# Side-chain preferences of a nanobody modelled against a bacterial transposase family protein

The surface this nanobody covers is made of strands and a short connecting loop, where arginines lie beside hydrophobic side chains and accessible backbone. It belongs to a bacterial transposase family protein, possibly a single domain of it. All structures and outcomes here are computed from models of the interface, not measured.

Target sequence: MNQSLLYHAFGVREGYDYVRTEYHHGTVEFHLAVQSRLLICPHCEGRDVIRRGKRFRRIQTVPIGLKPVFLVTEVPRCQCRQCGQVFEVAPLLPRPMSTTPNG

Starting nanobody: QVQLVESGGGLVQAGGSLRLSCAASGSISSIIDMGWYRQAPGKQRELVAAIDDDGDTYYADSVKGRFTISRDNAKNTVYLQMNSLKPGDTAVYYCNLNQEYGGKLLNYWGQGTQVTVSS

Predicted structure:
């Protein structure tokens, strides 16, 4: 899958890696992983965090013709080594996409 | 409100052992993580060990093989078994608890217990 197409057409922002595509009963799923550079503590803004598990979310994006398309992304659970806060990395997907310059 | 009661600190000779305990009480819903931090004078606080609700553990490199974290879910208590203690382990050890309560992830700290390792 072309990373530029995912970014420009389907709202996959930088920091997410394409893993695979799945097809289910007329739907398309793009499976994504989160890069470590997105793992930032929301309380102290530190980057010294560890992964402590994950769950997945299925987020609708732009269809392909009449086929619904979903981004299926991990949502890592992290712990900040400095402040102790456990947090999830909220998916920033799909990214806002403007079709007008004065939008 | 959550209260964390720490115990087991003290003075010990190098090479010795201590066992820290931290019991949580109060408004507890779903404890997702408990752990231990330490802070030596003039240094930043560091994560030493943590254990989640699935039993998955984390250890700082400096304590791997010497420290063991464990959890008693029935008592909402976390333990830190500290073996082969070194003078560099001297610090105040703080219990930390993360829980999900009312749909929010909340973080709590204990008051700390002193561990002093003499040579």

Numbering is sequential along each chain and follows no antibody scheme. Each step edits the running best binder.

At the start, the binder's CDR1 meets target R52, Q79 and V86, while CDR2 reaches target I50, R52 and R81. Framework Y37 hydrogen-bonds to the backbone of target C80 and G84, and CDR3 runs along target G84 to F87.

## Step 1. I51→A/N98→H

With I51→A/N98→H, the predicted grip on the target loosens sharply, and the edits are dropped. No reliable pose emerges. Binder I51, in CDR2, only grazes target R52, whereas N98, in CDR3, hydrogen-bonds to the backbone of target G84 and V86. A histidine ring may not reproduce that geometry, although alanine could also weaken CDR2's support.

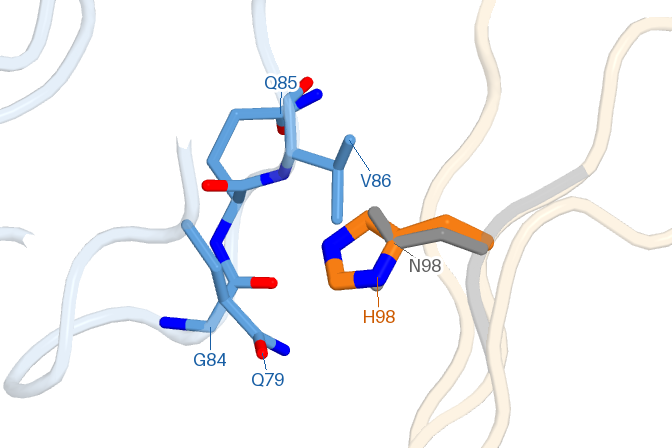
N98→H, overlaid on the earlier pose near target G84 and V86, with the old side chain gray, the new one orange and target residues blue. Dashes in these pictures mark polar contacts in a single prediction; the discussion ignores those that don't recur across predictions.

## Step 2. D33→T/L105→F

Computed against the running best, D33→T/L105→F is positive for binding and is carried forward. In CDR1, threonine replaces a salt bridge to target R52 with a hydrogen bond and gives up contact with target Q79 and V86. In CDR3, leucine touches only target F87, but phenylalanine also covers V86 and E88 and bonds through its backbone to Q85. The broader ring plausibly helps, though neither edit is isolated.

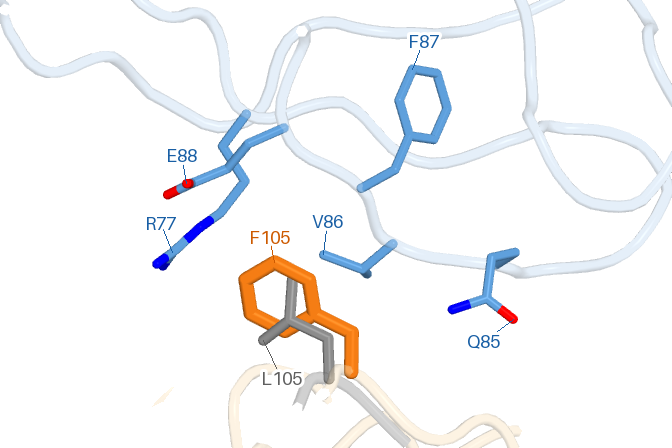
L105→F beside target V86, F87 and E88.

## Step 3. T33→I/F105→Y

The predicted effect of T33→I/F105→Y on binding is unfavorable, so the pair is discarded. Isoleucine rests against target R52, Q79 and V86 but cannot keep threonine's hydrogen bond to R52. Tyrosine retains the ring contacts and adds a hydrogen bond to target E88. Extra contacts need not repay the cost of removing water from polar groups.

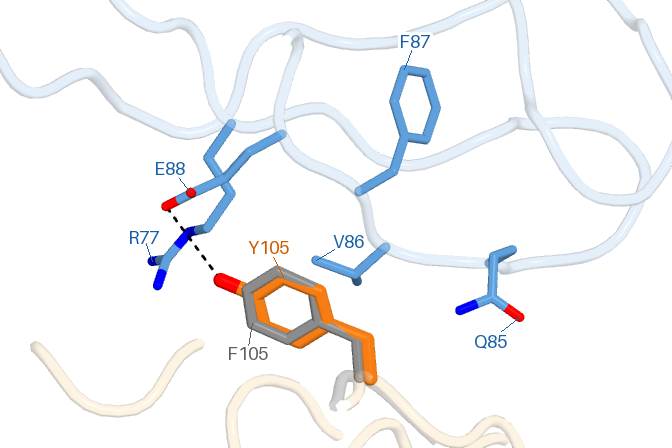
F105→Y beside target F87 and E88.

## Step 4. I32→L/Y58→R

Under I32→L/Y58→R, modelled binding deteriorates greatly, and the running best stands. The complex cannot be placed with confidence. In the running best, CDR1's I32 lies against target R77, while Y58, just past the CDR2 turn, touches target I50 and hydrogen-bonds to R81. Arginine there would face another positive charge, a likely source of repulsion.

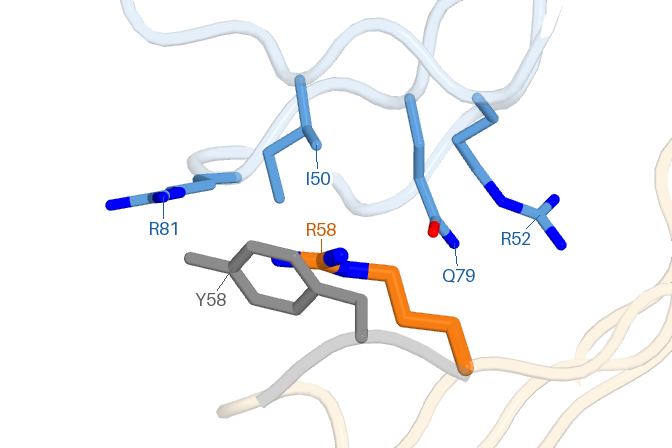
Y58→R near target I50 and R81.

## Step 5. T33→D/N98→H

Predicted affinity for T33→D/N98→H is severely compromised, and neither edit is kept. The pose is again uncertain. Aspartate at binder position 33 is accommodated in the starting design, while histidine recurs from step 1, so suspicion falls on losing N98's bonds to the target backbone.

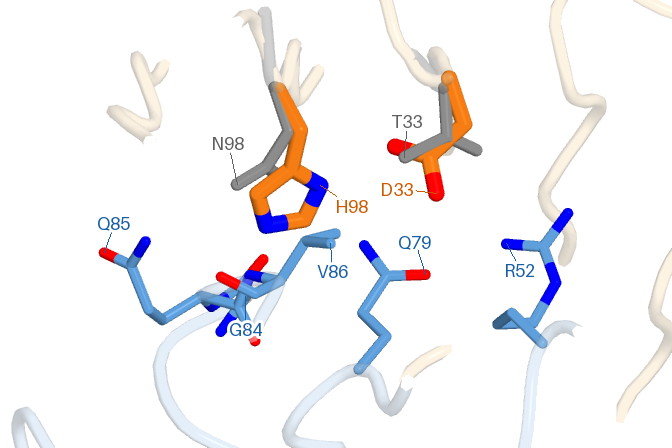
T33→D/N98→H, overlaid on the earlier pose near target R52, G84 and V86.

## Step 6. D56→Q/Y58→D

The modelled grip of D56→Q/Y58→D tightens, making this the running best. In CDR2, D56 scarcely reaches target R52, whereas Q56 hydrogen-bonds to R52 and to the backbone of target R51. D58 keeps tyrosine's contact with target I50 and turns the hydrogen bond with R81 into a salt bridge. Both changes suit an arginine-rich surface, and either may explain the gain. Binder T33 meanwhile trades its bond to target R52 for packing against R52 and Q79.

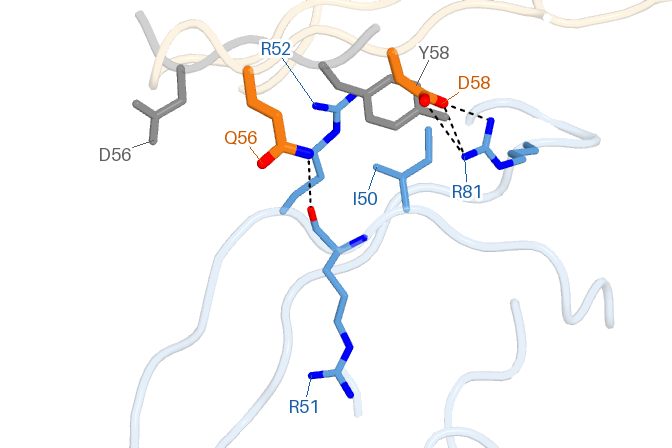
D56→Q/Y58→D beside target I50, R51, R52 and R81.

## Step 7. D52→F/F105→M

For D52→F/F105→M, the computed outcome is strongly negative for binding, and the variant is set aside. It yields no dependable pose. Phenylalanine cannot form the salt bridge between CDR2's D52 and target R52, and flexible methionine replaces a ring that now spans target R77 and V86 to E88. Either loss could matter.

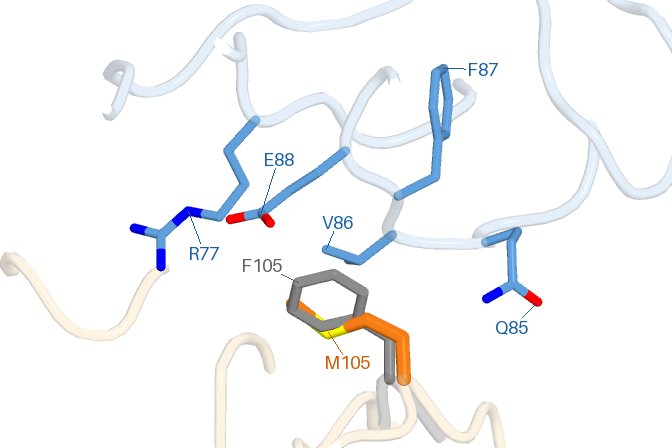
F105→M near target R77, V86, F87 and E88.

## Step 8. D53→E/N107→L

D53→E/N107→L has a favorable predicted effect on binding and becomes the running best. In CDR2, the longer glutamate preserves aspartate's salt bridge to target R77. In CDR3, leucine exchanges a hydrogen bond to the backbone of target C83 for packing against G84 and Q85, where glycine presumably leaves room for a nonpolar group. Binder T33 also gains a hydrogen bond to target Q79, and framework L47 meets target R81.

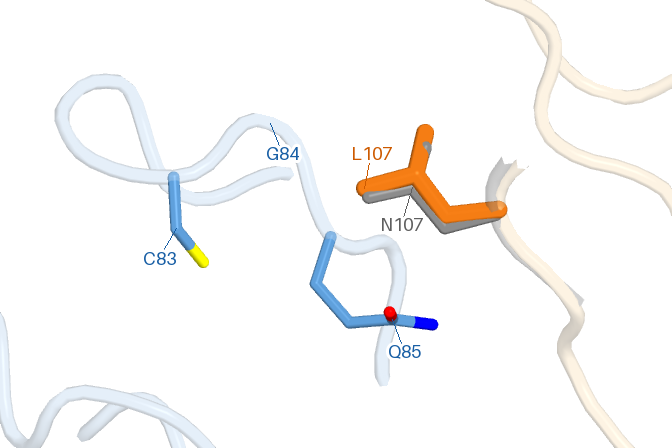
N107→L beside target C83, G84 and Q85.

## Step 9. F105→W/L107→I

With F105→W/L107→I, predicted binding falls below the running best, which is retained. Both side chains touch the same target residues as before, but binder position 105 loses its backbone bond to target Q85, and I32 leaves target R77. The larger ring or isoleucine's earlier branch may shift the fit.

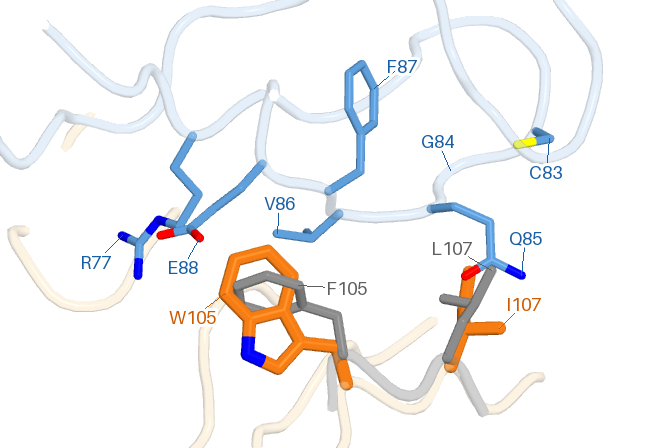
F105→W/L107→I along target G84 to E88.

## Step 10. D52→A/D58→P

Modelled affinity for D52→A/D58→P is badly compromised, and the edits are dropped. Alanine still touches target R52 and proline target I50, but the original salt bridges to R52 and R81 vanish. Binder Y37 also loses its bond to the backbone of target C80. New bridges from binder D54 to target R52 and from E100 to target R77, the latter replacing E53's, apparently cannot compensate.

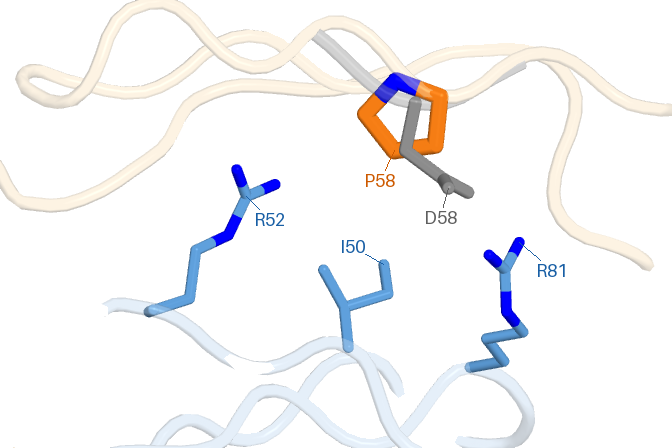
D58→P near target I50 and R81.

## Step 11. D58→F/L107→K

The computed grip of D58→F/L107→K loosens drastically, so neither edit is adopted. No credible pose results. Phenylalanine removes the charge paired with target R81, and lysine puts a positive charge where leucine lies against target G84 and Q85. Both seem ill suited to this basic surface.

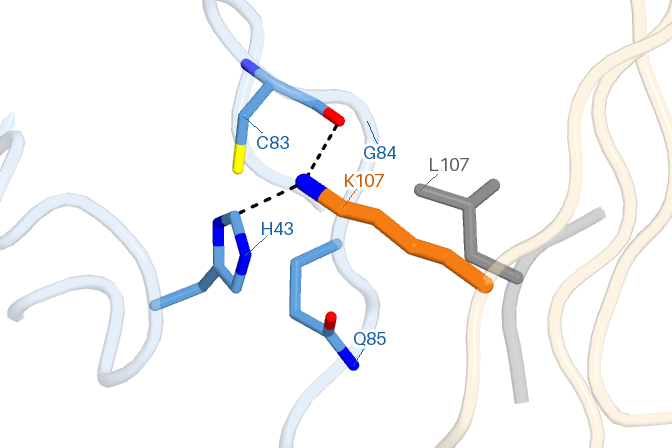
L107→K near target H43, G84 and Q85.

## Step 12. D52→I/D58→Q

Against the running best, D52→I/D58→Q computes as strongly negative for binding and is discarded. The model settles on no trustworthy pose. As in step 10, the acids facing target R52 and R81 are both gone, suggesting that glutamine's polarity cannot make up for the missing charges.

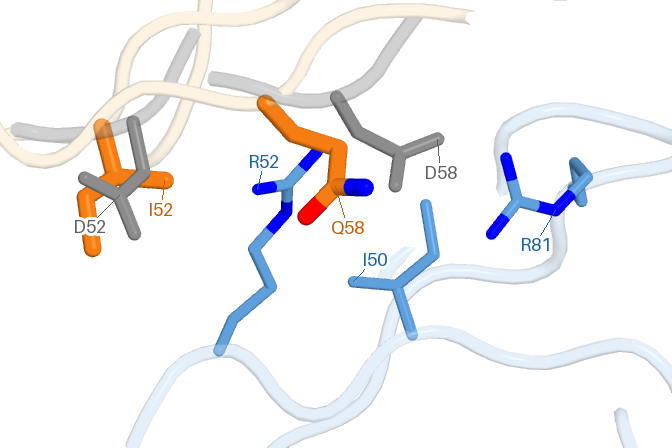
D52→I/D58→Q near target I50, R52 and R81.

## Step 13. D52→N/F105→Y

The expected effect of D52→N/F105→Y on binding is unfavorable, leaving the running best in place. Asparagine, nearly aspartate's shape, keeps touching target R52 without the salt bridge. Tyrosine preserves phenylalanine's contacts and again bonds to target E88. The lost charge is a plausible cause, though tyrosine also accompanies the decline in step 3.

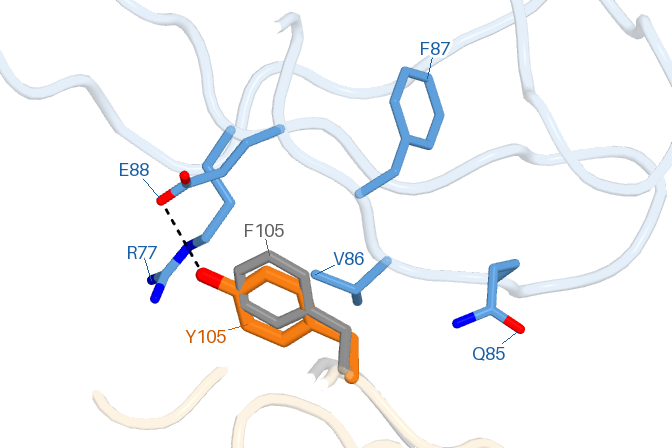
F105→Y beside target R77, F87 and E88.

## Step 14. D52→Y/F105→I

Under D52→Y/F105→I, modelled binding deteriorates, and the pair is not kept. Tyrosine substitutes a hydrogen bond to the backbone of target R52 for the salt bridge. Isoleucine reaches only target V86, abandoning R77, Q85, F87 and E88, probably because it lacks a ring's breadth. Binder T33 also loses its bond to target Q79.

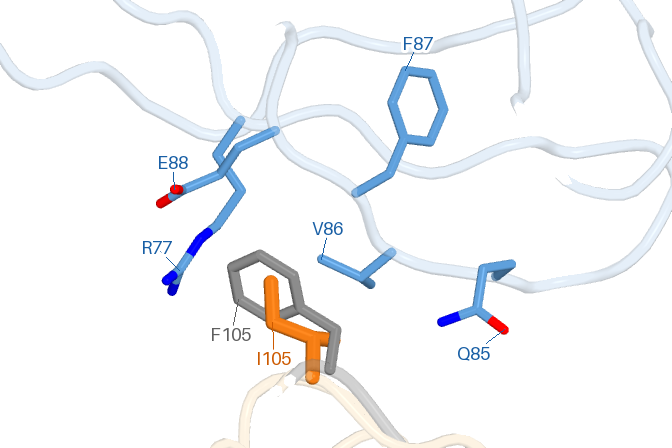
F105→I near target V86 and F87.

## Step 15. T33→D/F105→D

Predicted affinity for T33→D/F105→D is heavily compromised, and the edits are dropped. No pose is well supported. Since the starting design tolerates D33, the likelier cause is binder D105, which would bring a small acid against hydrophobic target V86 and F87 and near acidic E88.

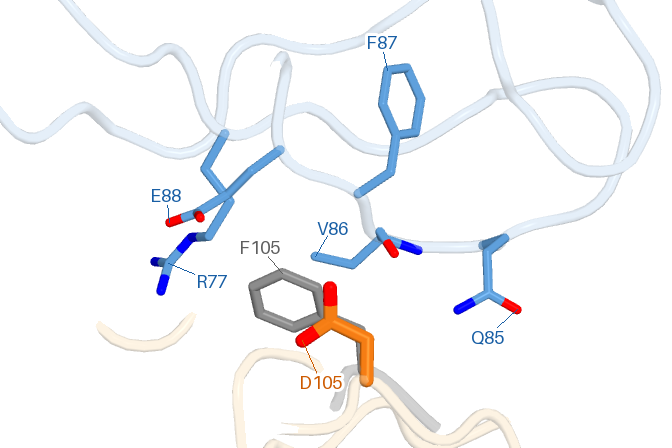
F105→D, overlaid on the earlier pose near target V86, F87 and E88.

## Step 16. I32→F/F105→W

The predicted grip of I32→F/F105→W loosens, so the running best stands. Isoleucine nestles against target R77 and V86, whereas phenylalanine merely brushes R77. Tryptophan keeps the contacts of F105, yet binder T33 parts from target Q79 and Y37 loses its bond to the backbone of target R81. The added bulk may reseat the binder, and new links from its L47 and D58 do not offset this.

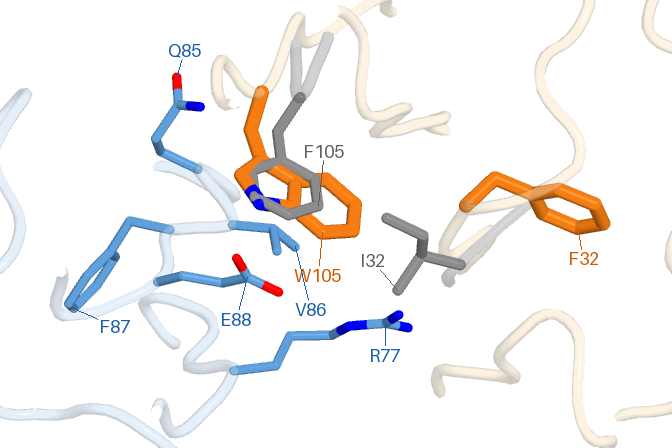
I32→F/F105→W near target R77, V86 and F87.

## Step 17. T33→I/F105→L

The computed outcome of T33→I/F105→L is strongly negative for binding, and it is set aside. Isoleucine adds contact with target V86 but forfeits the hydrogen bond to Q79. Leucine retains target V86 and F87 while losing R77, Q85 and E88. This fits step 2, where threonine and phenylalanine arrive together, without separating their contributions.

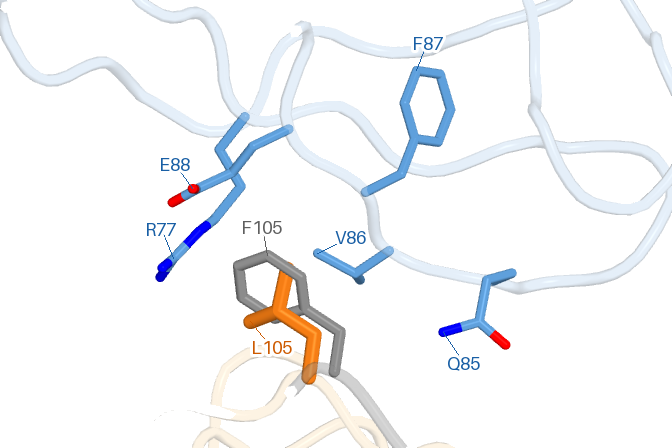
F105→L near target R77, V86, F87 and E88.

## Step 18. T33→G/D58→F

T33→G/D58→F has a very unfavorable predicted effect on binding and is discarded. Glycine makes no lasting contact where threonine meets target R52 and Q79. Phenylalanine lies against target I50 and R81 but cannot form the salt bridge. Binder I32 also leaves target R77 and D52 loses packing against target R52, suggesting that the disturbance spreads.

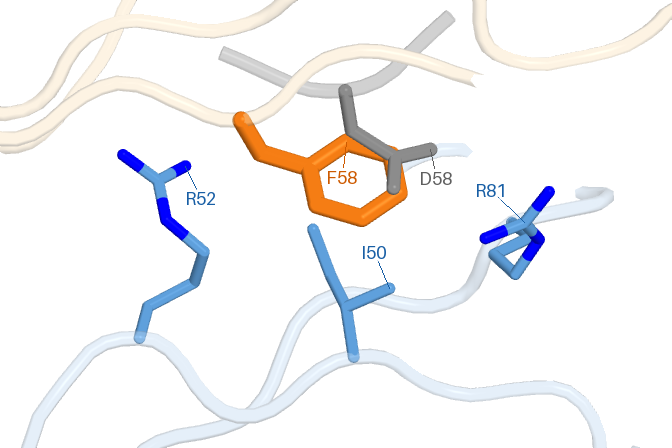
D58→F beside target I50 and R81.

## The final design and the target's preferences

The best design is that of step 8, carrying D33→T/D53→E/D56→Q/Y58→D/L105→F/N107→L. Its predicted binding is far better than the start's, and its interface is modelled with confidence.

Final nanobody: QVQLVESGGGLVQAGGSLRLSCAASGSISSIITMGWYRQAPGKQRELVAAIDEDGQTDYADSVKGRFTISRDNAKNTVYLQMNSLKPGDTAVYYCNLNQEYGGKFLLYWGQGTQVTVSS

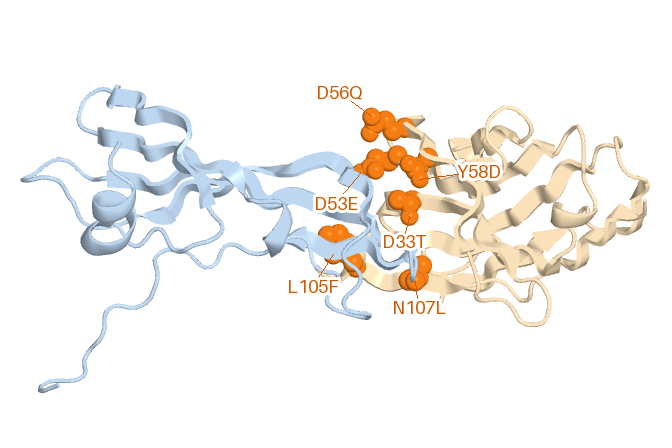
The final complex, with the target pale blue, the binder pale orange and side chains that differ from the start as orange spheres.

Because all edits come in pairs, preferences at single positions remain inferences. The predictions favor acids in CDR2 facing the target's arginines: binder D52 against target R52, E53 against R77 and D58 against R81, with neutral Q56 nearby. They favor moderately sized side chains in CDR1, with I32 against target R77 and V86 and T33 bonding to target Q79. In CDR3, they favor phenylalanine at 105, spanning target R77 and V86 to E88, and leucine at 107, over target G84 and Q85. Binder N98 and framework Y37, which is never varied, supply hydrogen bonds to the target backbone.

The same predictions argue against removing the acids at binder positions 52 and 58, placing positive charge at 58 or 107, and putting histidine at 98. They also disfavor a ring at 32, isoleucine or glycine at 33, and every tested alternative to phenylalanine at 105, whether larger, more polar or aliphatic.